A leucine sits on a helix of the terminase small subunit, its greasy side chain surrounded by acidic and polar neighbors. That helix and a second one nearby form the site for a nanobody.

Target sequence: MDRITKQTPEGYTAEGVDEAVLLAALGKYEDLYESVEAELELVRLNLQELSKAGKARSATYTMLTGSRFMLEEMQKRLNEPAADVAGRLNALKRQLEPEDDGFRDVE

Starting nanobody: EVQLVESGGGLVQPGGSLRLSCAASGFTFSIAVMAWFRQAPGKEREGVSGIIIIYGRTYYADSVKGRFTISSDNAKNTVYLQMNSLRPEDTAVYYCARGYPLFGMILSDSAYDYWGKGTLVTVSS

Folding the sequences together gives this model.
Amino acid sequence: MDRITKQTPEGYTAEGVDEAVLLAALGKYEDLYESVEAELELVRLNLQELSKAGKARSATYTMLTGSRFMLEEMQKRLNEPAADVAGRLNALKRQLEPEDDGFRDVE
Amino acid sequence: EVQLVESGGGLVQPGGSLRLSCAASGFTFSIAVMAWFRQAPGKEREGVSGIIIIYGRTYYADSVKGRFTISSDNAKNTVYLQMNSLRPEDTAVYYCARGYPLFGMILSDSAYDYWGKGTLVTVSS
């Protein structure tokens, strides 16, 4: 996916991007955000039903708890995403390369 | 008590259509994940299609995409499988199952704890 906004000290900008493209992109991410919240609630309701049925120690309950944790982590990332993850990873990869490979990138 | 009662199986010629129904009771239907599995003689049971009831989100095995459609009537606690363009390799006992929203496992039988008795579908000339 190509990036369509640019982060600045004043916030995000989208110079030269059609409003319809911005709205489609925003709607897609809002739909994703809402789906994670809804699915998390669905998982919690199923855990409650299993608990009421006396199945809180079951393998199914344990696996569904894993789904809850994954959805909770997704929700956390959607609320507070880490910035420039790709750039940070590329810098780390360059730091870990052998020093005597002959050439090093500037930056 | 959870009950899943399949119906609609039968004999059909290749290229034909059938609609399977699964009447469900004994659990909160709206929060369930429901699925169809099938087992041909001498083969392992395989996931065919699944649906997360509250969203209407559907899942299909690659072998049935474009030919089969899963749906639900939530007022009747019923799940359907519309099977079009049937092939001899679709011959199997089809089972309705009730399961849970286990991430990445909607077509895996490990996600399902209640099973119907099955309905036979035979696709033959």

Every structure and outcome here is computed, with a model's judgment of the interface standing in for an experiment. Numbering runs sequentially along each chain, not by an antibody scheme.

The leucine is target Leu42, and at the start the binder's Ile31, Ile54 and Pro101 meet it from CDR1, CDR2 and CDR3. Each mutant carries swaps in the binder and is compared with the parent sequence, the best design so far.

The first mutant swaps Ile31 to Gly, Tyr100 to Phe and Pro101 to Ala. All three original residues touch target Asn46, and Tyr100 and Pro101 also reach target Leu64. Its predicted affinity sinks far below the parent's. The model cannot place it reliably; trimming three neighboring contacts at once may remove too much surface.

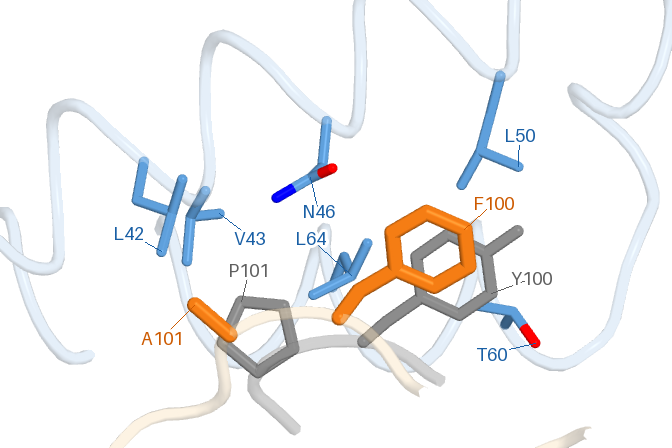
Pro101 to Ala and Tyr100 to Phe near target Asn46 and Leu64, with old side chains gray, new ones orange and target residues blue. These views use one predicted model apiece and draw its polar contacts as dashes; only those that persist from model to model count as bonds in the text.

Next, Ile52 to Lys replaces a residue that only grazes target Leu42. In this mutant, the binder's modelled hold is much weaker. No dependable complex emerges, possibly because a charge is poorly tolerated beside the leucine.

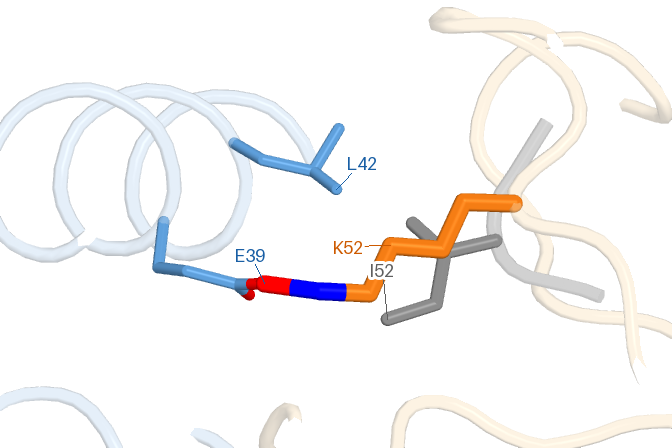
Ile52 to Lys beside target Glu39 and Leu42.

Pro101 to Phe, Phe103 to Tyr and Tyr114 to Asp come together. The proline rests against target Leu42 and Val43, Phe103 meets target Ser67 and Met70, and Tyr114 hydrogen-bonds to target Lys55. The computed result is a large loss in affinity. With no trustworthy structure, crowding at position 101 is only a guess at the cause.

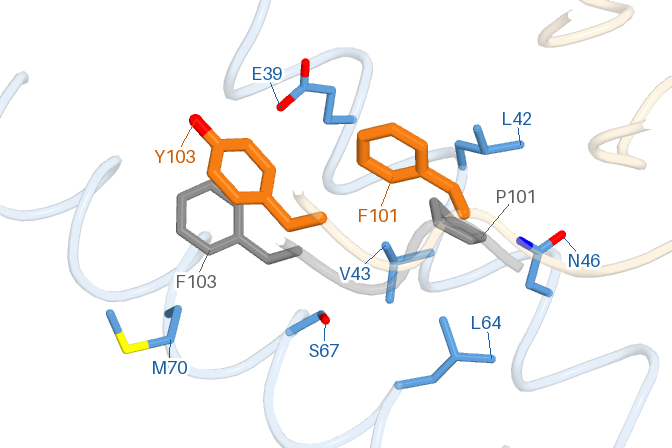
Pro101 to Phe and Phe103 to Tyr among target Leu42, Val43, Ser67 and Met70.

Ile54 to Arg changes a CDR2 residue that leans on target Leu42. The prediction flags it as probably tighter than the parent. Arginine keeps that contact and adds a salt bridge to target Glu41, while binder Phe103 moves from target Met70 to Glu39. Its hydrocarbon stem and charged tip seem to suit a leucine next to a glutamate. This mutant becomes the parent sequence.

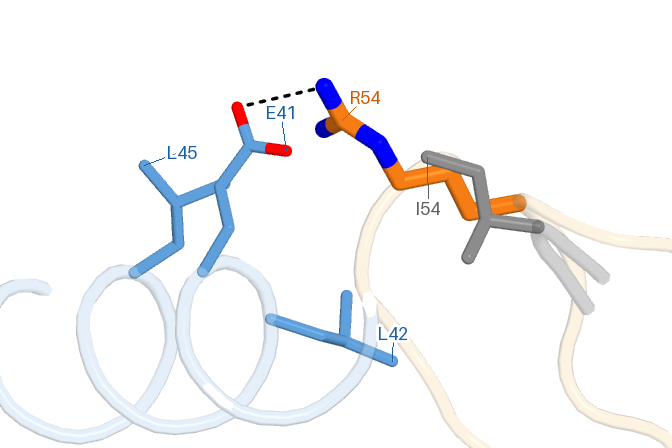
Ile54 to Arg with target Glu41, Leu42 and Leu45.

Arg54 to Ile, Pro101 to Ala and Met105 to Leu alter the bridge to target Glu41, the proline's contacts around target Val43, and a faint touch on target Met63. Here, the mutant is expected to bind worse. The bridge disappears, Ala101 reaches only target Leu42, and Leu105 finds no steady partner. Binder Arg98 also releases target Asn46 and Glu49, so several losses may contribute.

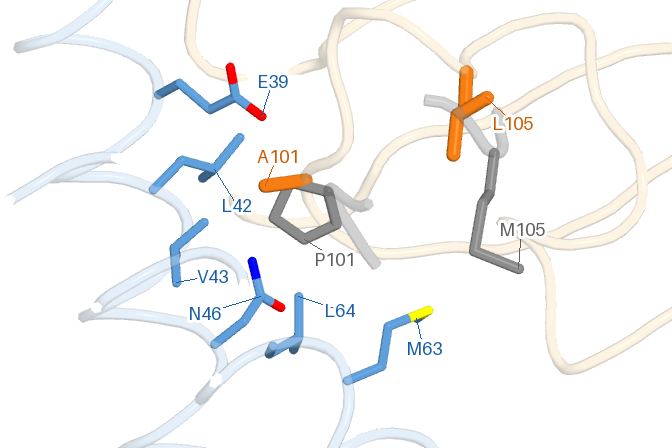
Pro101 to Ala and Met105 to Leu near target Leu42, Met63 and Leu64.

Another mutant combines Ile52 to Gly, Phe103 to Thr and Tyr114 to Ala, at residues beside target Leu42, Glu39 and Lys55, respectively. Its predicted affinity falls well below the parent's. The model settles on no convincing arrangement, so contacts cannot show which swap matters.

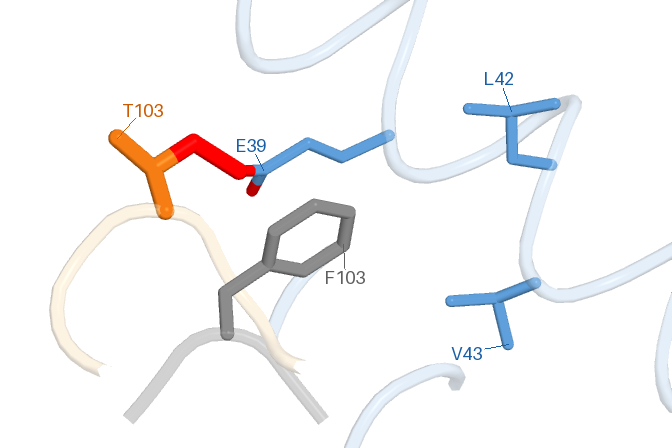
Phe103 to Thr near target Glu39, Leu42 and Val43.

Now take Arg54 to Asn, Gly99 to Glu and Tyr114 to Arg. Arg54 pairs with target Glu41 and Tyr114 with target Lys55, while Gly99 has no regular contact. The binder's computed hold is far weaker. Its placement is uncertain, though asparagine cannot form a salt bridge and Arg114 might repel the lysine.

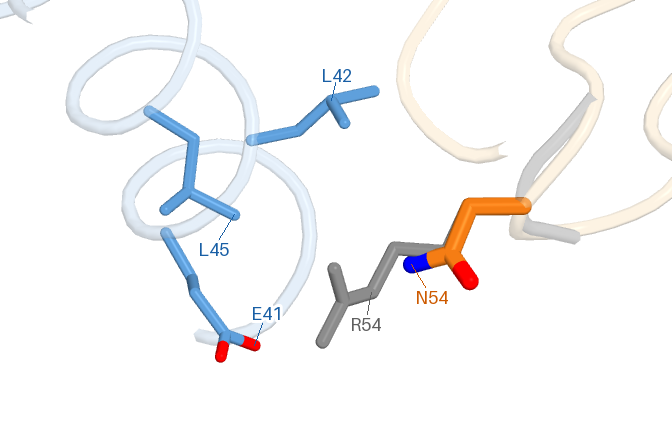
Arg54 to Asn, laid onto the parent's pose, with target Glu41, Leu42 and Leu45.

Tyr55 to Phe removes the hydroxyl from a residue that hydrogen-bonds to the backbone of target Ala38 and lies against that alanine and Leu42. Assessed against the target, it gives a predicted gain in affinity. The hydrogen bond goes, but the ring now covers target Ala38, Glu39 and Leu42. The hydroxyl's bond may not have repaid the cost of shedding water. Phe55 joins the parent sequence.

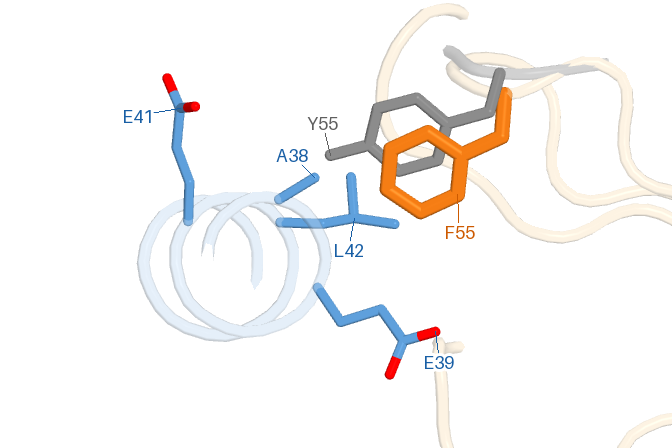
Tyr55 to Phe against target Ala38, Glu39 and Leu42.

Thr28 to Phe replaces a CDR1 residue that hydrogen-bonds to target Glu49 through both backbone and side chain. The model marks it as probably looser than the parent. The ring lies against target Leu50, Ala53 and Lys55, the binder shifts, and its Arg54 loses the salt bridge. The new packing apparently fails to cover those polar losses.

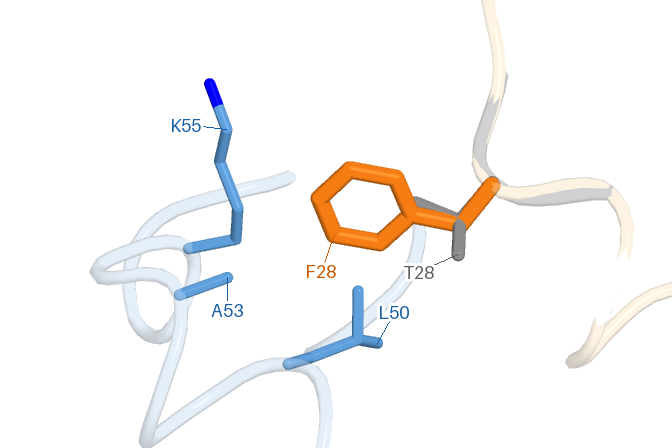
Thr28 to Phe near target Leu50, Ala53 and Lys55, with the old binder laid onto the new pose.

Arg54 to Ile, alone, restores the original residue where arginine touches target Glu41 and Leu42. This one is predicted to bind worse. Isoleucine keeps the leucine contact but cannot pair with the glutamate, which points to the salt bridge as arginine's advantage.

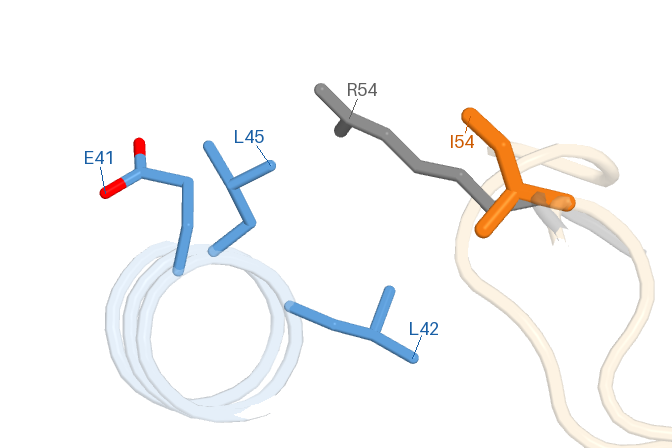
Arg54 to Ile beside target Glu41, Leu42 and Leu45.

Ile31 to Gly removes a side chain spanning target Leu42, Leu45, Asn46 and Glu49. The mutant's computed affinity probably drops below the parent's. Only the backbone hydrogen bond to target Asn46 survives at this position, the pose shifts, and binder Arg57 loses a salt bridge to target Glu39. The isoleucine likely helps seat CDR1 on the helix.

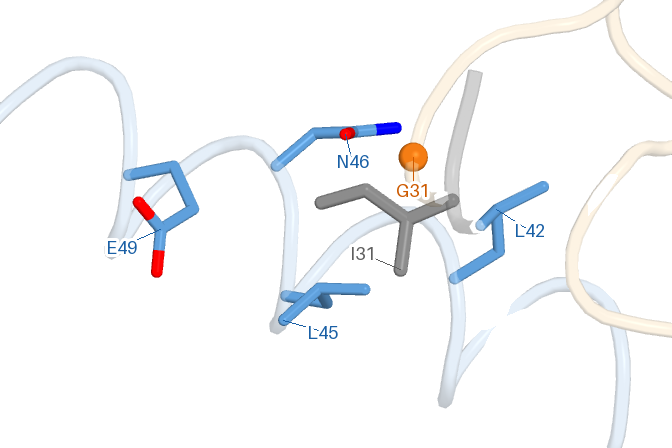
Ile31 to Gly with target Leu42, Leu45, Asn46 and Glu49.

Arg54 to Val puts a short, branched residue in place of the partner of target Glu41 and Leu42. The binder's predicted hold is much weaker. Valine makes no bridge and only brushes the leucine, so it seems to lack both charge and reach.

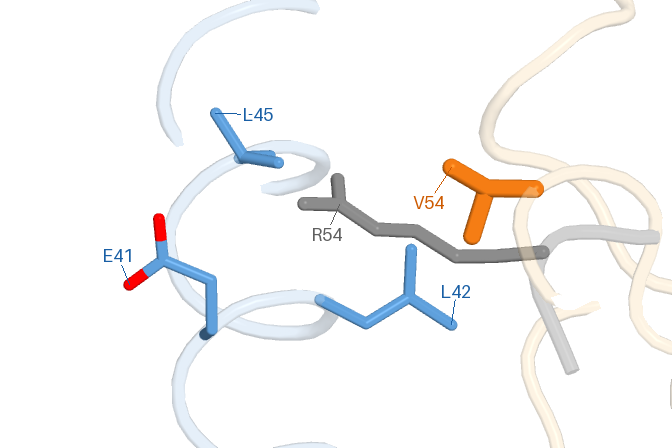
Arg54 to Val near target Glu41, Leu42 and Leu45.

Arg54 to Tyr, Tyr100 to Thr and Pro101 to Ile change the partner of target Glu41 and two CDR3 residues lying between target Asn46 and Leu64. The calculation returns a large loss in affinity. Tyr54 hydrogen-bonds to the glutamate, but Thr100 retains only target Thr60, and Ile101 only target Leu42 and Val43. Lost coverage of target Leu64 may add to the missing charge.

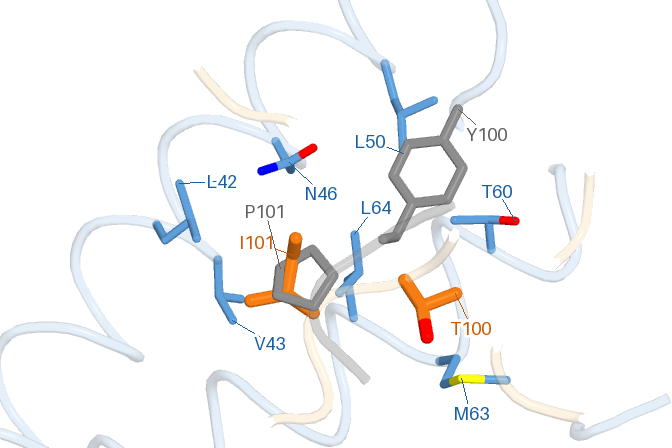
Pro101 to Ile and Tyr100 to Thr among target Leu42, Asn46, Thr60 and Leu64.

Pro101 to Ala, by itself, trims a ring nestled among target Leu42, Val43, Asn46 and Leu64. It is flagged in the model as probably looser than the parent. Alanine only skims target Glu39, Val43 and Leu64. Proline plausibly both fills this space and stiffens the loop.

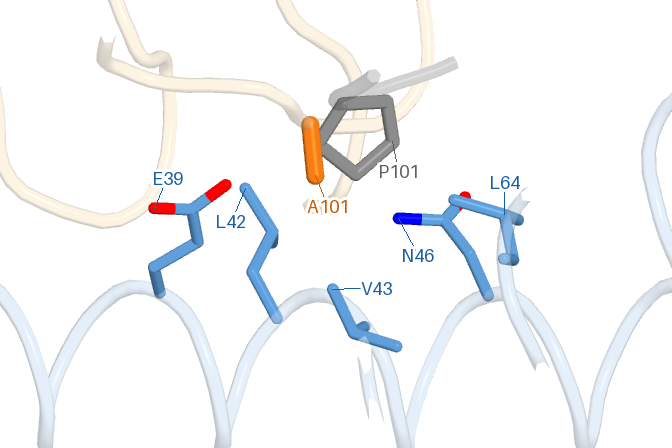
Pro101 to Ala with target Leu42, Val43, Asn46 and Leu64.

Ile31 to Ser, Arg54 to Leu and Leu102 to Ile affect all three loops. Ile31 and Arg54 share target Leu42, while Leu102 touches target Met63 and Leu64. The upshot is weaker predicted binding. Ile102 preserves its contacts, but Ser31 keeps only the backbone bond to target Asn46 and Leu54 hardly reaches the target, making those two the likelier causes.

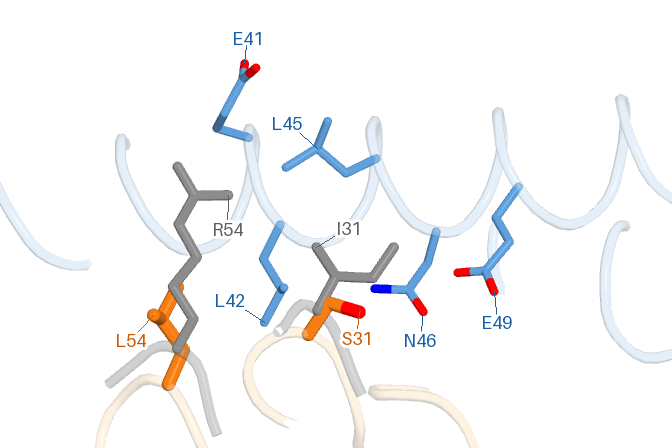
Ile31 to Ser and Arg54 to Leu along target Glu41, Leu42, Leu45 and Asn46.

Thr28 to Arg, Gly104 to Ser and Asp113 to Glu arrive together. Thr28 hydrogen-bonds to target Glu49, and the other two have no steady contact in this parent. The mutant's modelled affinity probably rises above the parent's. Arg28 forms a salt bridge with target Glu49, Glu113 hydrogen-bonds to target Thr60, and Ser104 has no lasting partner. The pose shifts, taking binder Ile31 and Phe55 off target Leu42. The new polar contacts may explain the gain, but no swap can be credited alone. All three enter the parent sequence.

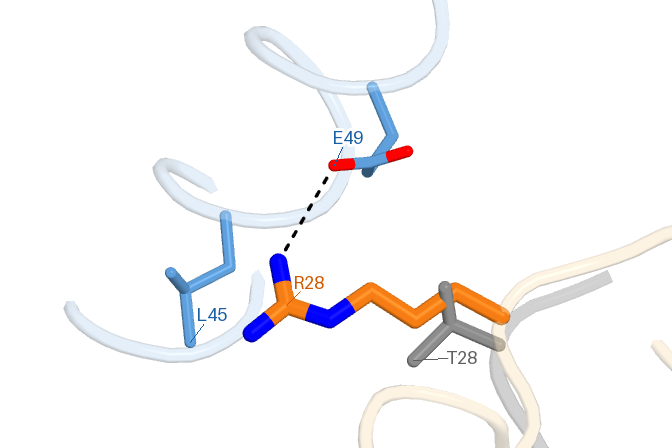
Thr28 to Arg beside target Leu45 and Glu49.

Ile31 to Gly, Arg54 to Ile and Leu102 to Ile follow. Ile31 and Arg54 now share target Leu45, and Leu102 meets target Glu39 and Met70. The binder's expected hold is weaker. The pose moves, Gly31 and Ile102 make only glancing contacts, and Ile54 keeps just target Leu45. Thinner packing and the lost bridge to target Glu41 probably both count.

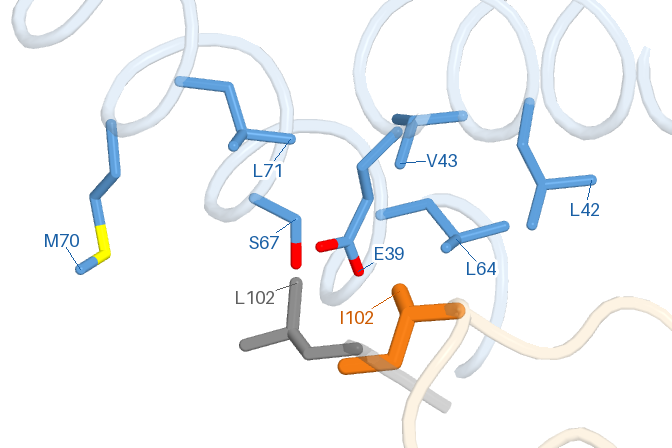
Leu102 to Ile among target Glu39, Leu64, Ser67 and Met70.

Arg28 to Gly, Arg54 to Pro and Phe55 to Leu replace the arginines paired with target Glu49 and Glu41 and the ring over target Ala38. Set against the parent, this mutant shows a large computed loss in affinity. Gly28 offers a backbone hydrogen bond to target Glu49, while Pro54 and Leu55 scarcely meet the helix. Losing both bridges is a likely contributor.

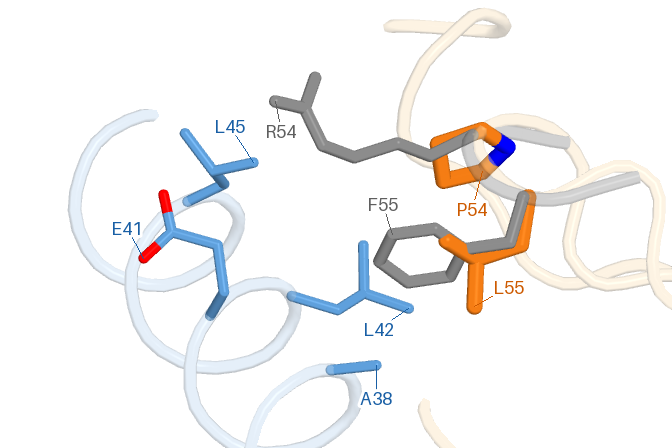
Arg54 to Pro and Phe55 to Leu near target Ala38, Glu41 and Leu42.

Ile31 to Gly, Arg54 to Ile and Glu113 to Val change residues bonded to target Asn46, Glu41 and Thr60, respectively. The prediction flags this mutant as far looser than the parent. All three replacements make only faint contact, and binder Arg98 loses its hydrogen bond to target Asn46. The interface seems to slacken in all three loops.

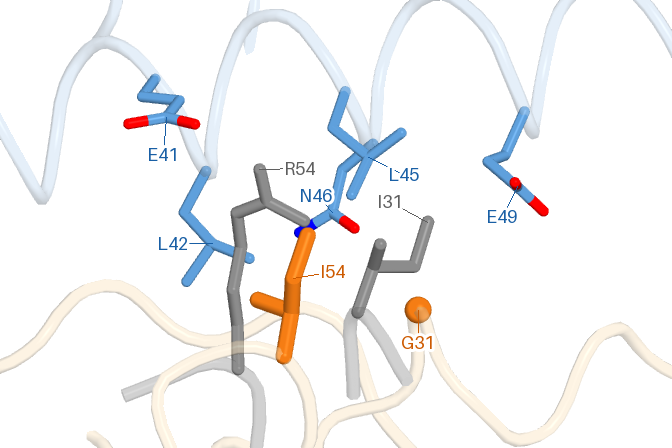
Ile31 to Gly and Arg54 to Ile with target Glu41, Leu45 and Asn46.

The best design overall carries Thr28 to Arg, Ile54 to Arg, Tyr55 to Phe, Gly104 to Ser and Asp113 to Glu. Its interface is confidently modelled, and it is predicted to bind far better than the starting nanobody.

Final sequence: EVQLVESGGGLVQPGGSLRLSCAASGFRFSIAVMAWFRQAPGKEREGVSGIIIRFGRTYYADSVKGRFTISSDNAKNTVYLQMNSLRPEDTAVYYCARGYPLFSMILSDSAYEYWGKGTLVTVSS

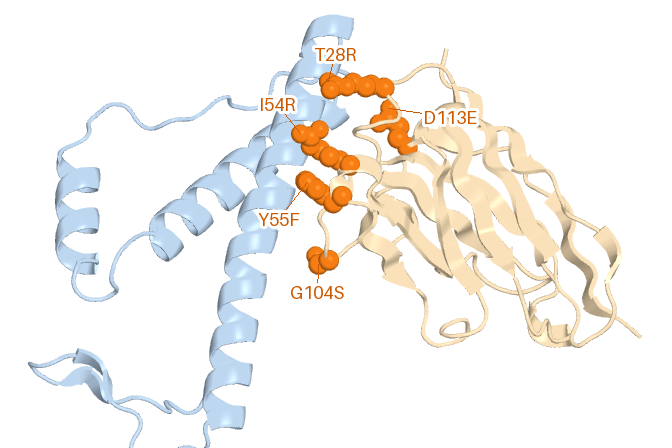
The final complex, with the target pale blue, the binder pale orange and side chains that differ from the start as orange spheres.

The predictions favor a binder that covers this target's helical leucines while pairing with the glutamates beside them. Single swaps give the clearest support: arginine at binder position 54 to reach target Glu41, phenylalanine at 55 over target Ala38, a bulky aliphatic residue at 31 against target Leu45 and Asn46, and proline at 101, although that proline is not among the final pose's main contacts. Arg28, facing target Glu49, and Glu113, facing target Thr60, are favored only as a group with Ser104.

CDR3 supplies the rest, with Arg98 bonded to target Asn46, the Tyr100 ring spanning target Asn46, Thr60 and Leu64, and hydrophobic Leu102 and Phe103 around target Glu39. The predictions argue against shrinking binder positions 31 or 101, putting an uncharged residue at 54, and introducing lysine at 52 or phenylalanine at 28.